Type-2 ice-structuring protein from *Hemitripterus americanus* poses a problem of mixed chemistry: at the site considered here, nonpolar side chains that favor burial lie beside backbone groups that need hydrogen-bond partners. The binder is a nanobody.

Target: QRAPPNCPAGWQPLGDRCIYYETTAMTWALAETNCMKLGGHLASIHSQEEHSFIQTLNAGVVWIGGSACLQAGAWTWSDGTPMNFRSWCSTKPDDVLAACCMQMTAAADQCWDDLPCPASHKSVCAMTF

Starting binder: EVQLVESGGGLVQPGGSLTLSCAASGSFSSGLNMAWYRQAPGKKRELVAGINVVGIIAYMDSVKGRFTISRDNAKNSVYLQMNSLRAEDTAVYYCAAIELGGGGRDKRYWGQGTLVTVSS

The two are predicted to dock like this:
């Protein structure tokens, strides 16, 4: 007999988190608000294992929880966890003033890029406890 | 400010059951994400089970199928039903809550803990 699911339908367990792939494209700010209404934040990523798991949800361009909009070059996760793992694409971030929101790219390794926050993309939410 | 008060800890034999309760009181803006953590002597505190404001639940692997977390929003309370207890479950159990905030401004609250001892 399978154990009962730990996360609701549409959410996937990852360690002590539930992860949700939001297929509706929206701006970074709306995506974060959407995740907060669901009880979490845009996903933070703290290891290659977590990065690889998120890649399995549906590869492509997605918003994740990093931003530097408060201070250029000062990247933080919206959930307040430390920026202790990095997977930036070559030459990124490039500190363009209007590009202070973080996405996983469609590259094979889904490295990170900084993008204008009003751009509309799918996103990944993570629930915290 | 939120206060969390745990109850229900005690001594229980292996294979036994125990229900932990945690009541939240004080002022908070909306619902809370709530969780149970535990800490055994000489070990780091670890998440046991959590339940958020919309009912999303997570369990640590070693308690899946044995422990059940639930909440009663009318009483601002969270419960941990612990079945099939083992010696390795012996720990101080802490209730925790998060009031979510934007821009990394989450507020976390802890109870003082309740001891669970699983021993013959």

Structures and binding outcomes alike are computed rather than measured, and may be mistaken. Numbering is sequential along each chain and follows no antibody scheme. Each candidate makes substitutions in the working design, the best binder so far.

## Candidate 1

Ile56Trp replaces a CDR2 residue lying against target Pro8, Trp11 and Met127, while Arg108Met replaces a CDR3 residue that hydrogen-bonds to the target's Phe129 backbone. Carrying both, the binder is predicted to be no different from the working design, and neither is kept. Trp56 spreads across more of the target, including Pro5, Cys18 and Phe129, but binder positions 37 and 108 lose their hydrogen bonds to Phe129. Gains and losses may cancel.

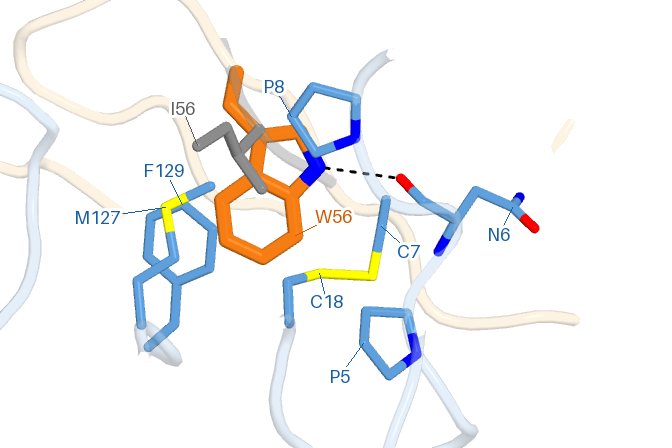
Ile56Trp near target Pro5, Asn6, Pro8, Cys18, Met127 and Phe129, with the old side chain gray, the new one orange and target residues blue. Throughout, dashed lines are the polar contacts of just the one model drawn; the text goes by what most predictions agree on, which may be fewer bonds.

## Candidate 2

Tyr59Ala shortens a CDR2 residue that grazes target Asn6, and Asp106His changes the CDR3 hydrogen-bond partner of target His41. In the model, this pair greatly underperforms the working design and is dropped. No reliable pose emerges. Disrupting the His41 bond is a plausible cause, although the substitutions cannot be separated.

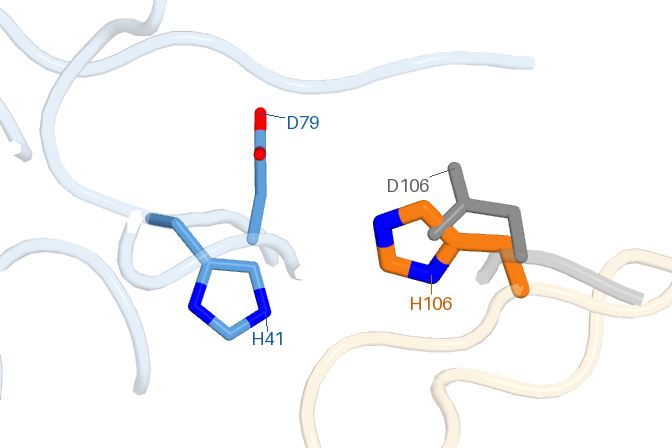
Asp106His with target His41 and Asp79.

## Candidate 3

Ile56Val trims the contact with target Pro8, Trp11 and Met127, while Ile98Tyr enlarges a CDR3 residue resting on target Thr128 and Phe129. The prediction classes the pair as strongly affinity-reducing, and it is discarded. The binder's placement is too uncertain for contacts to explain the loss.

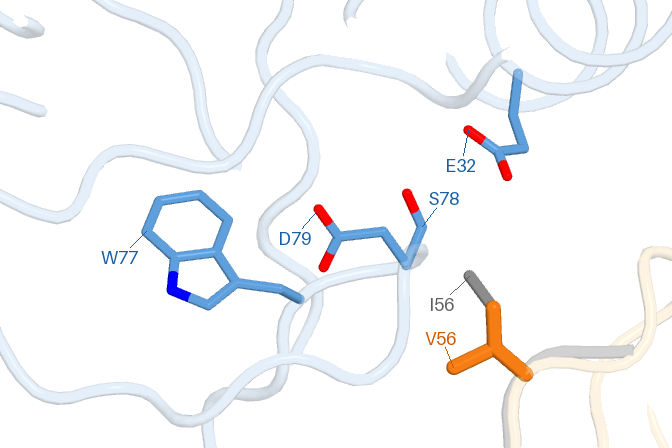
Ile56Val with target Glu32, Trp77, Ser78 and Asp79.

## Candidate 4

Val54Asn and Ala58His alter CDR2, where Val54 brushes target Lys37 and Leu38 and Ala58 meets target Phe129. In silico, affinity is on par with the working design, which stands. Asn54 and His58 hydrogen-bond to the target backbone at Lys37 and Asp16, respectively. These bonds may only repay the cost of removing water from polar groups.

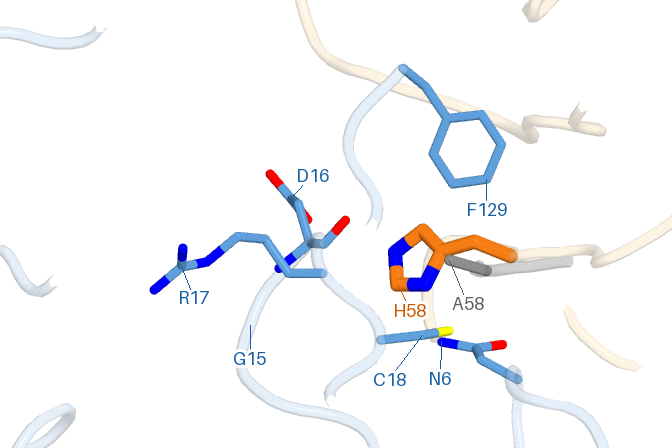
Ala58His with target Asn6, Asp16 and Phe129.

## Candidate 5

Ala58Val alone enlarges the methyl side chain beside target Phe129. If it is made, the binder is expected to bind slightly better, so it enters the working design. Val58 retains that contact and reaches target Pro5 and Asn6, probably filling spare room with a compact nonpolar group.

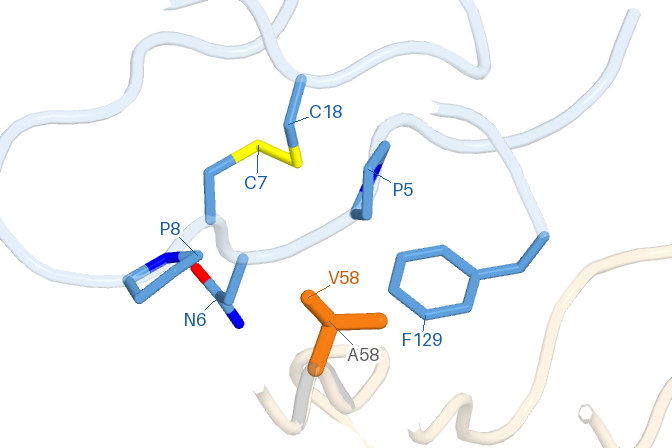
Ala58Val with target Pro5, Asn6 and Phe129.

## Candidate 6

Asn52Thr, Ile56Phe and Arg108Asp come together. Asn52, in CDR2, hydrogen-bonds to the target's Leu38 backbone and touches its Met127 and Phe129; Ile56 meets target Pro8 and Met127; Arg108 bonds to the Phe129 backbone. For this variant, the modelled interface binds far worse, and it is rejected. Its pose is unresolved. Aspartate cannot replace arginine as a hydrogen-bond donor, which may contribute.

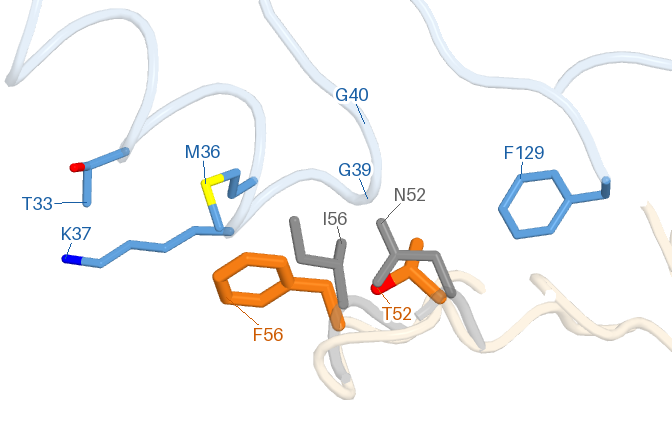
Ile56Phe and Asn52Thr with target Met36, Lys37, Gly39 and Phe129.

## Candidate 7

Val53Thr puts a hydroxyl on a CDR2 residue that only skims target Gly39. With it, the binder is predicted to be about as strong as the working design, which is retained. Thr53 is equally peripheral, perhaps explaining the tolerance. New framework contacts with target Arg2 bring no evident benefit.

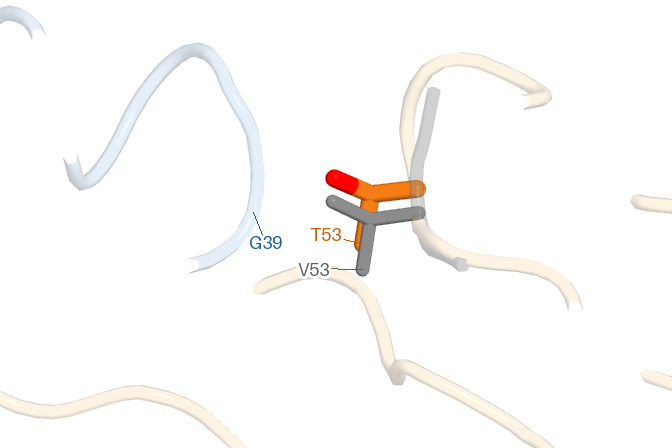
Val53Thr with target Gly39.

## Candidate 8

Ile98Arg changes the residue against target Thr128 and Phe129, and Arg108Thr replaces a hydrogen-bond donor to the Phe129 backbone. In the model, this binder probably underperforms the working design, and it is set aside. Arg98 preserves the packing and bonds to that backbone, whereas Thr108 has no lasting contact. The new bond may not fully compensate for losing Arg108.

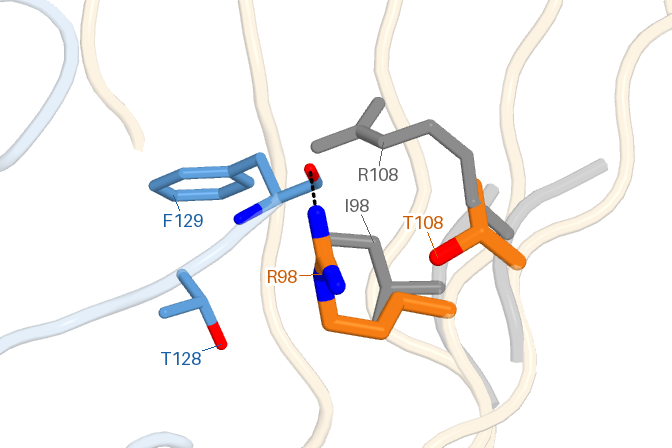
Ile98Arg and Arg108Thr with target Thr128 and Phe129.

## Candidate 9

Leu32Asn, at a CDR1 position without stable target contact, joins Asn52Thr and Ile98Arg. Beforehand, Asn52 bonds to the target's Leu38 backbone and Ile98 rests on its Thr128 and Phe129. The predicted classification is affinity-enhancing, and all three are carried forward.

Thr52 gives up the hydrogen bond but sits against target Gly39, Met127 and Phe129. Arg98 bonds to the Phe129 backbone, now alongside binder Arg108. Both substitutions appear earlier in combinations lacking Arg108, so keeping it may matter, though no single change can be credited.

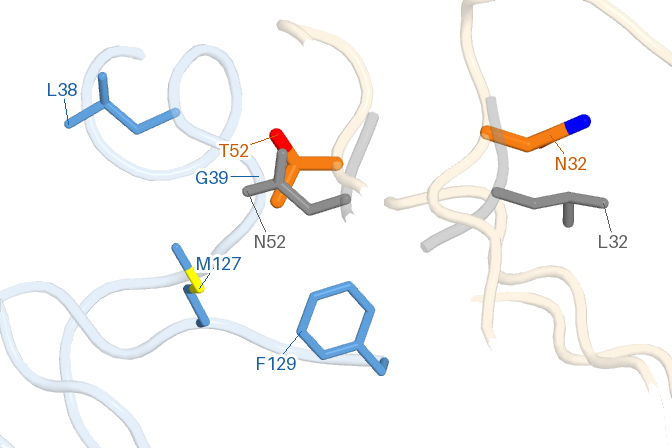
Asn52Thr and Leu32Asn with target Leu38, Gly39, Met127 and Phe129.

## Candidate 10

Ile56Lys changes the residue on target Pro8 and Met127, and Arg105Gly removes a CDR3 side chain with no persistent target contact. Computed affinity improves over the working design, and both are adopted. Lys56 keeps the same partners, presumably through its methylene chain, and Gly105 gains none. The contacts do not explain the improvement.

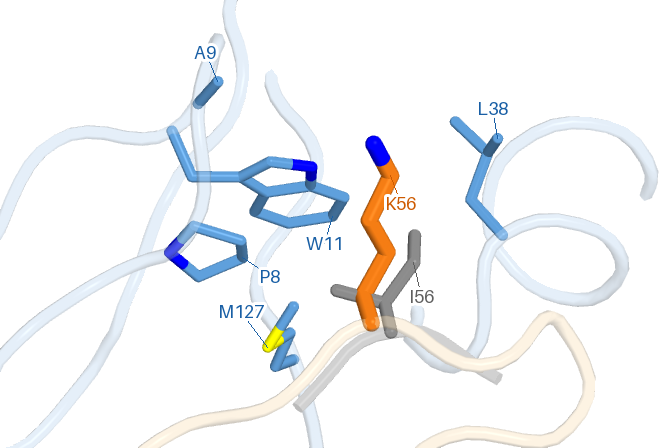
Ile56Lys with target Pro8, Trp11 and Met127.

## Candidate 11

Ile57Val shortens a CDR2 residue glancing off target Asn6, Cys7 and Pro8. Gly104Gln replaces a CDR3 glycine whose backbone bonds to that of target Ser78. With both made, the binder is expected to bind about equally well, and neither is kept. Val57 stays marginal and Gln104 loses the bond, suggesting that it is dispensable here.

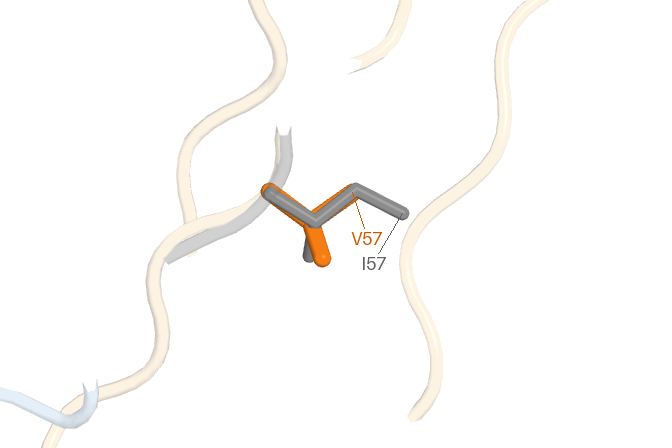
Ile57Val, with no target residue close enough to draw.

## Candidate 12

Asn32Leu restores the original residue where asparagine has no regular target partner. The modelled interface binds no differently, so Asn32 remains. Leucine also lacks a lasting contact, which suggests that the gain in candidate 9 comes from Thr52, Arg98 or both.

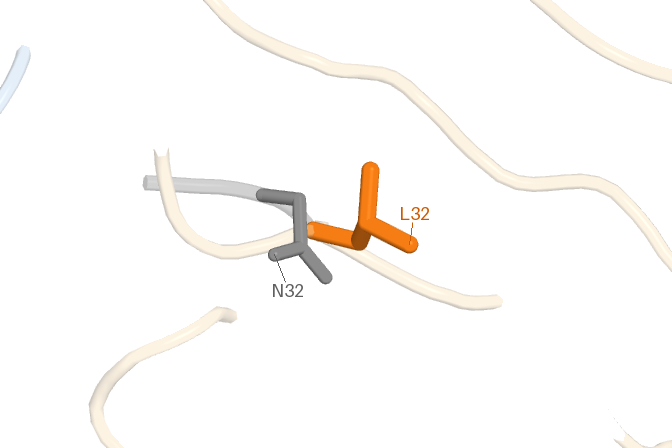
Asn32Leu, with no target residue within drawing range.

## Candidate 13

Ile57Leu alters the light contact with target Asn6 through Pro8, and Leu100Trp enlarges a CDR3 residue seated on target Met36 and Gly39. Carrying these, the binder is predicted to be far weaker than the working design, and both are dropped. Trp100 meets target Met36 and His41, the pose shifts, and binder Asn33 and Thr52 lose hold of Gly39. The indole may be too bulky for this spot.

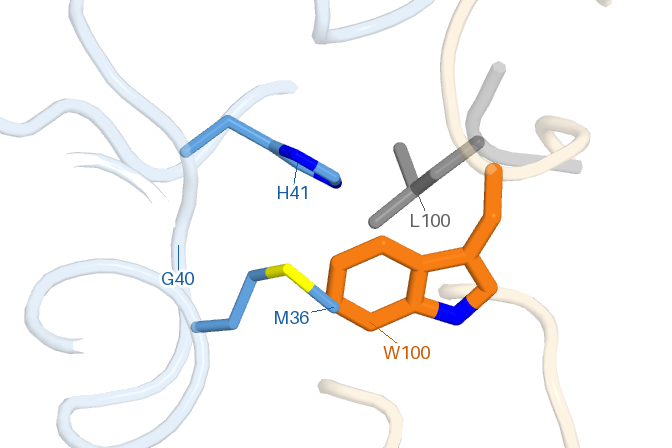
Leu100Trp with target Met36, Gly40 and His41.

## Candidate 14

Leu100Tyr alone replaces the same leucine on target Met36 and Gly39. This variant falls far short of the working design in predicted binding and is rejected. Tyr100 reaches target His41 and Asp79 and hydrogen-bonds to target Thr128, yet binder Asn33 and Thr52 again lose their packing against Gly39. A large ring here seems to disturb the neighboring fit.

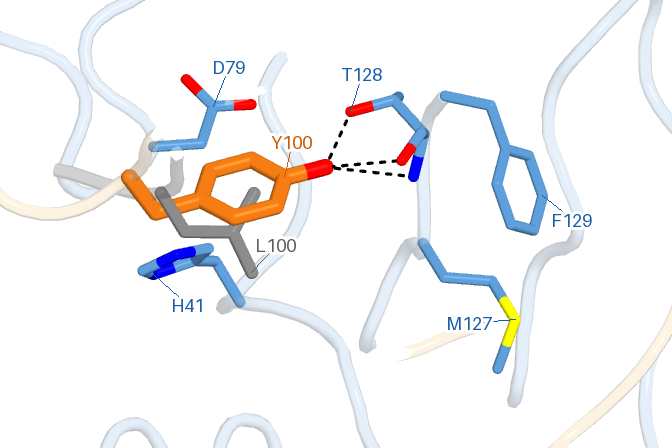
Leu100Tyr with target His41, Asp79 and Thr128.

## Candidate 15

Val54Ile extends a residue touching target Leu38, and Val58Arg replaces one now nestled against target Cys18, Met127 and Phe129. The pair is computed to be strongly affinity-reducing and is not kept. Ile54 retains its partner. Arg58 bonds to the target's Gly15 and Asp16 backbone, but binder positions 56 and 58 both lose Met127. A long, charged side chain probably suits this nonpolar patch poorly, although its effect is not isolated.

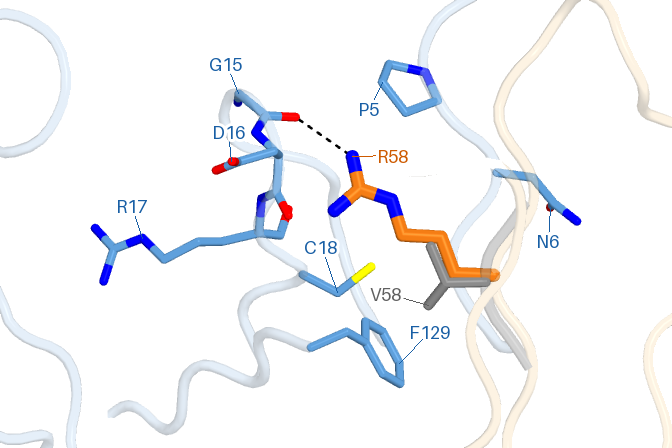
Val58Arg with target Gly15, Asp16, Arg17, Cys18 and Phe129.

## The resulting design

Candidate 10 is the overall best, with far better predicted binding than the start. It carries Leu32Asn, Asn52Thr, Ile56Lys, Ala58Val, Ile98Arg and Arg105Gly, and its interface is modelled with confidence.

Final binder: EVQLVESGGGLVQPGGSLTLSCAASGSFSSGNNMAWYRQAPGKKRELVAGITVVGKIVYMDSVKGRFTISRDNAKNSVYLQMNSLRAEDTAVYYCAARELGGGGGDKRYWGQGTLVTVSS

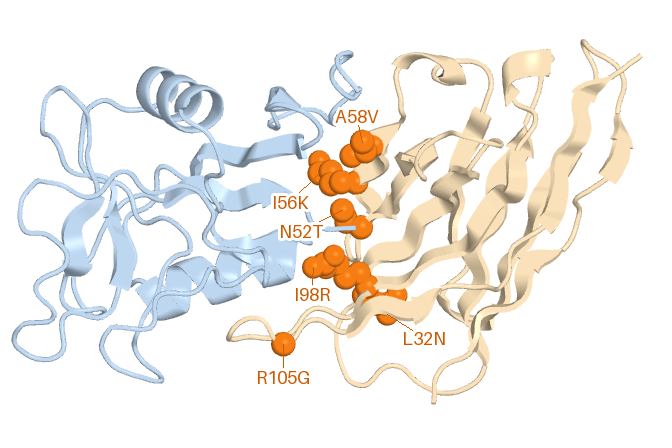
The whole final complex, with the target pale blue, the binder pale orange and side chains that differ from the start as orange spheres.

The predictions favor a binder that satisfies both the ring and the backbone of target Phe129. Binder Ala35, Leu47, Thr52 and Val58 pack around this residue, while Tyr37, Arg98 and Arg108 hydrogen-bond to its backbone. Position 58 does best with a compact hydrophobic side chain, and position 56 accepts a long aliphatic stem against target Pro8 and Met127.

The preferred designs also keep binder Asn33, Thr52 and Leu100 close to target Gly39, and binder Asp106 paired with target His41. Binder positions 32, 53 and 104 appear tolerant. The predictions argue against large aromatics at 100 and, less directly, against arginine at 58 or replacing Asp106 or Arg108. Extra hydrogen bonds bring no predicted advantage here when they come at the expense of existing packing.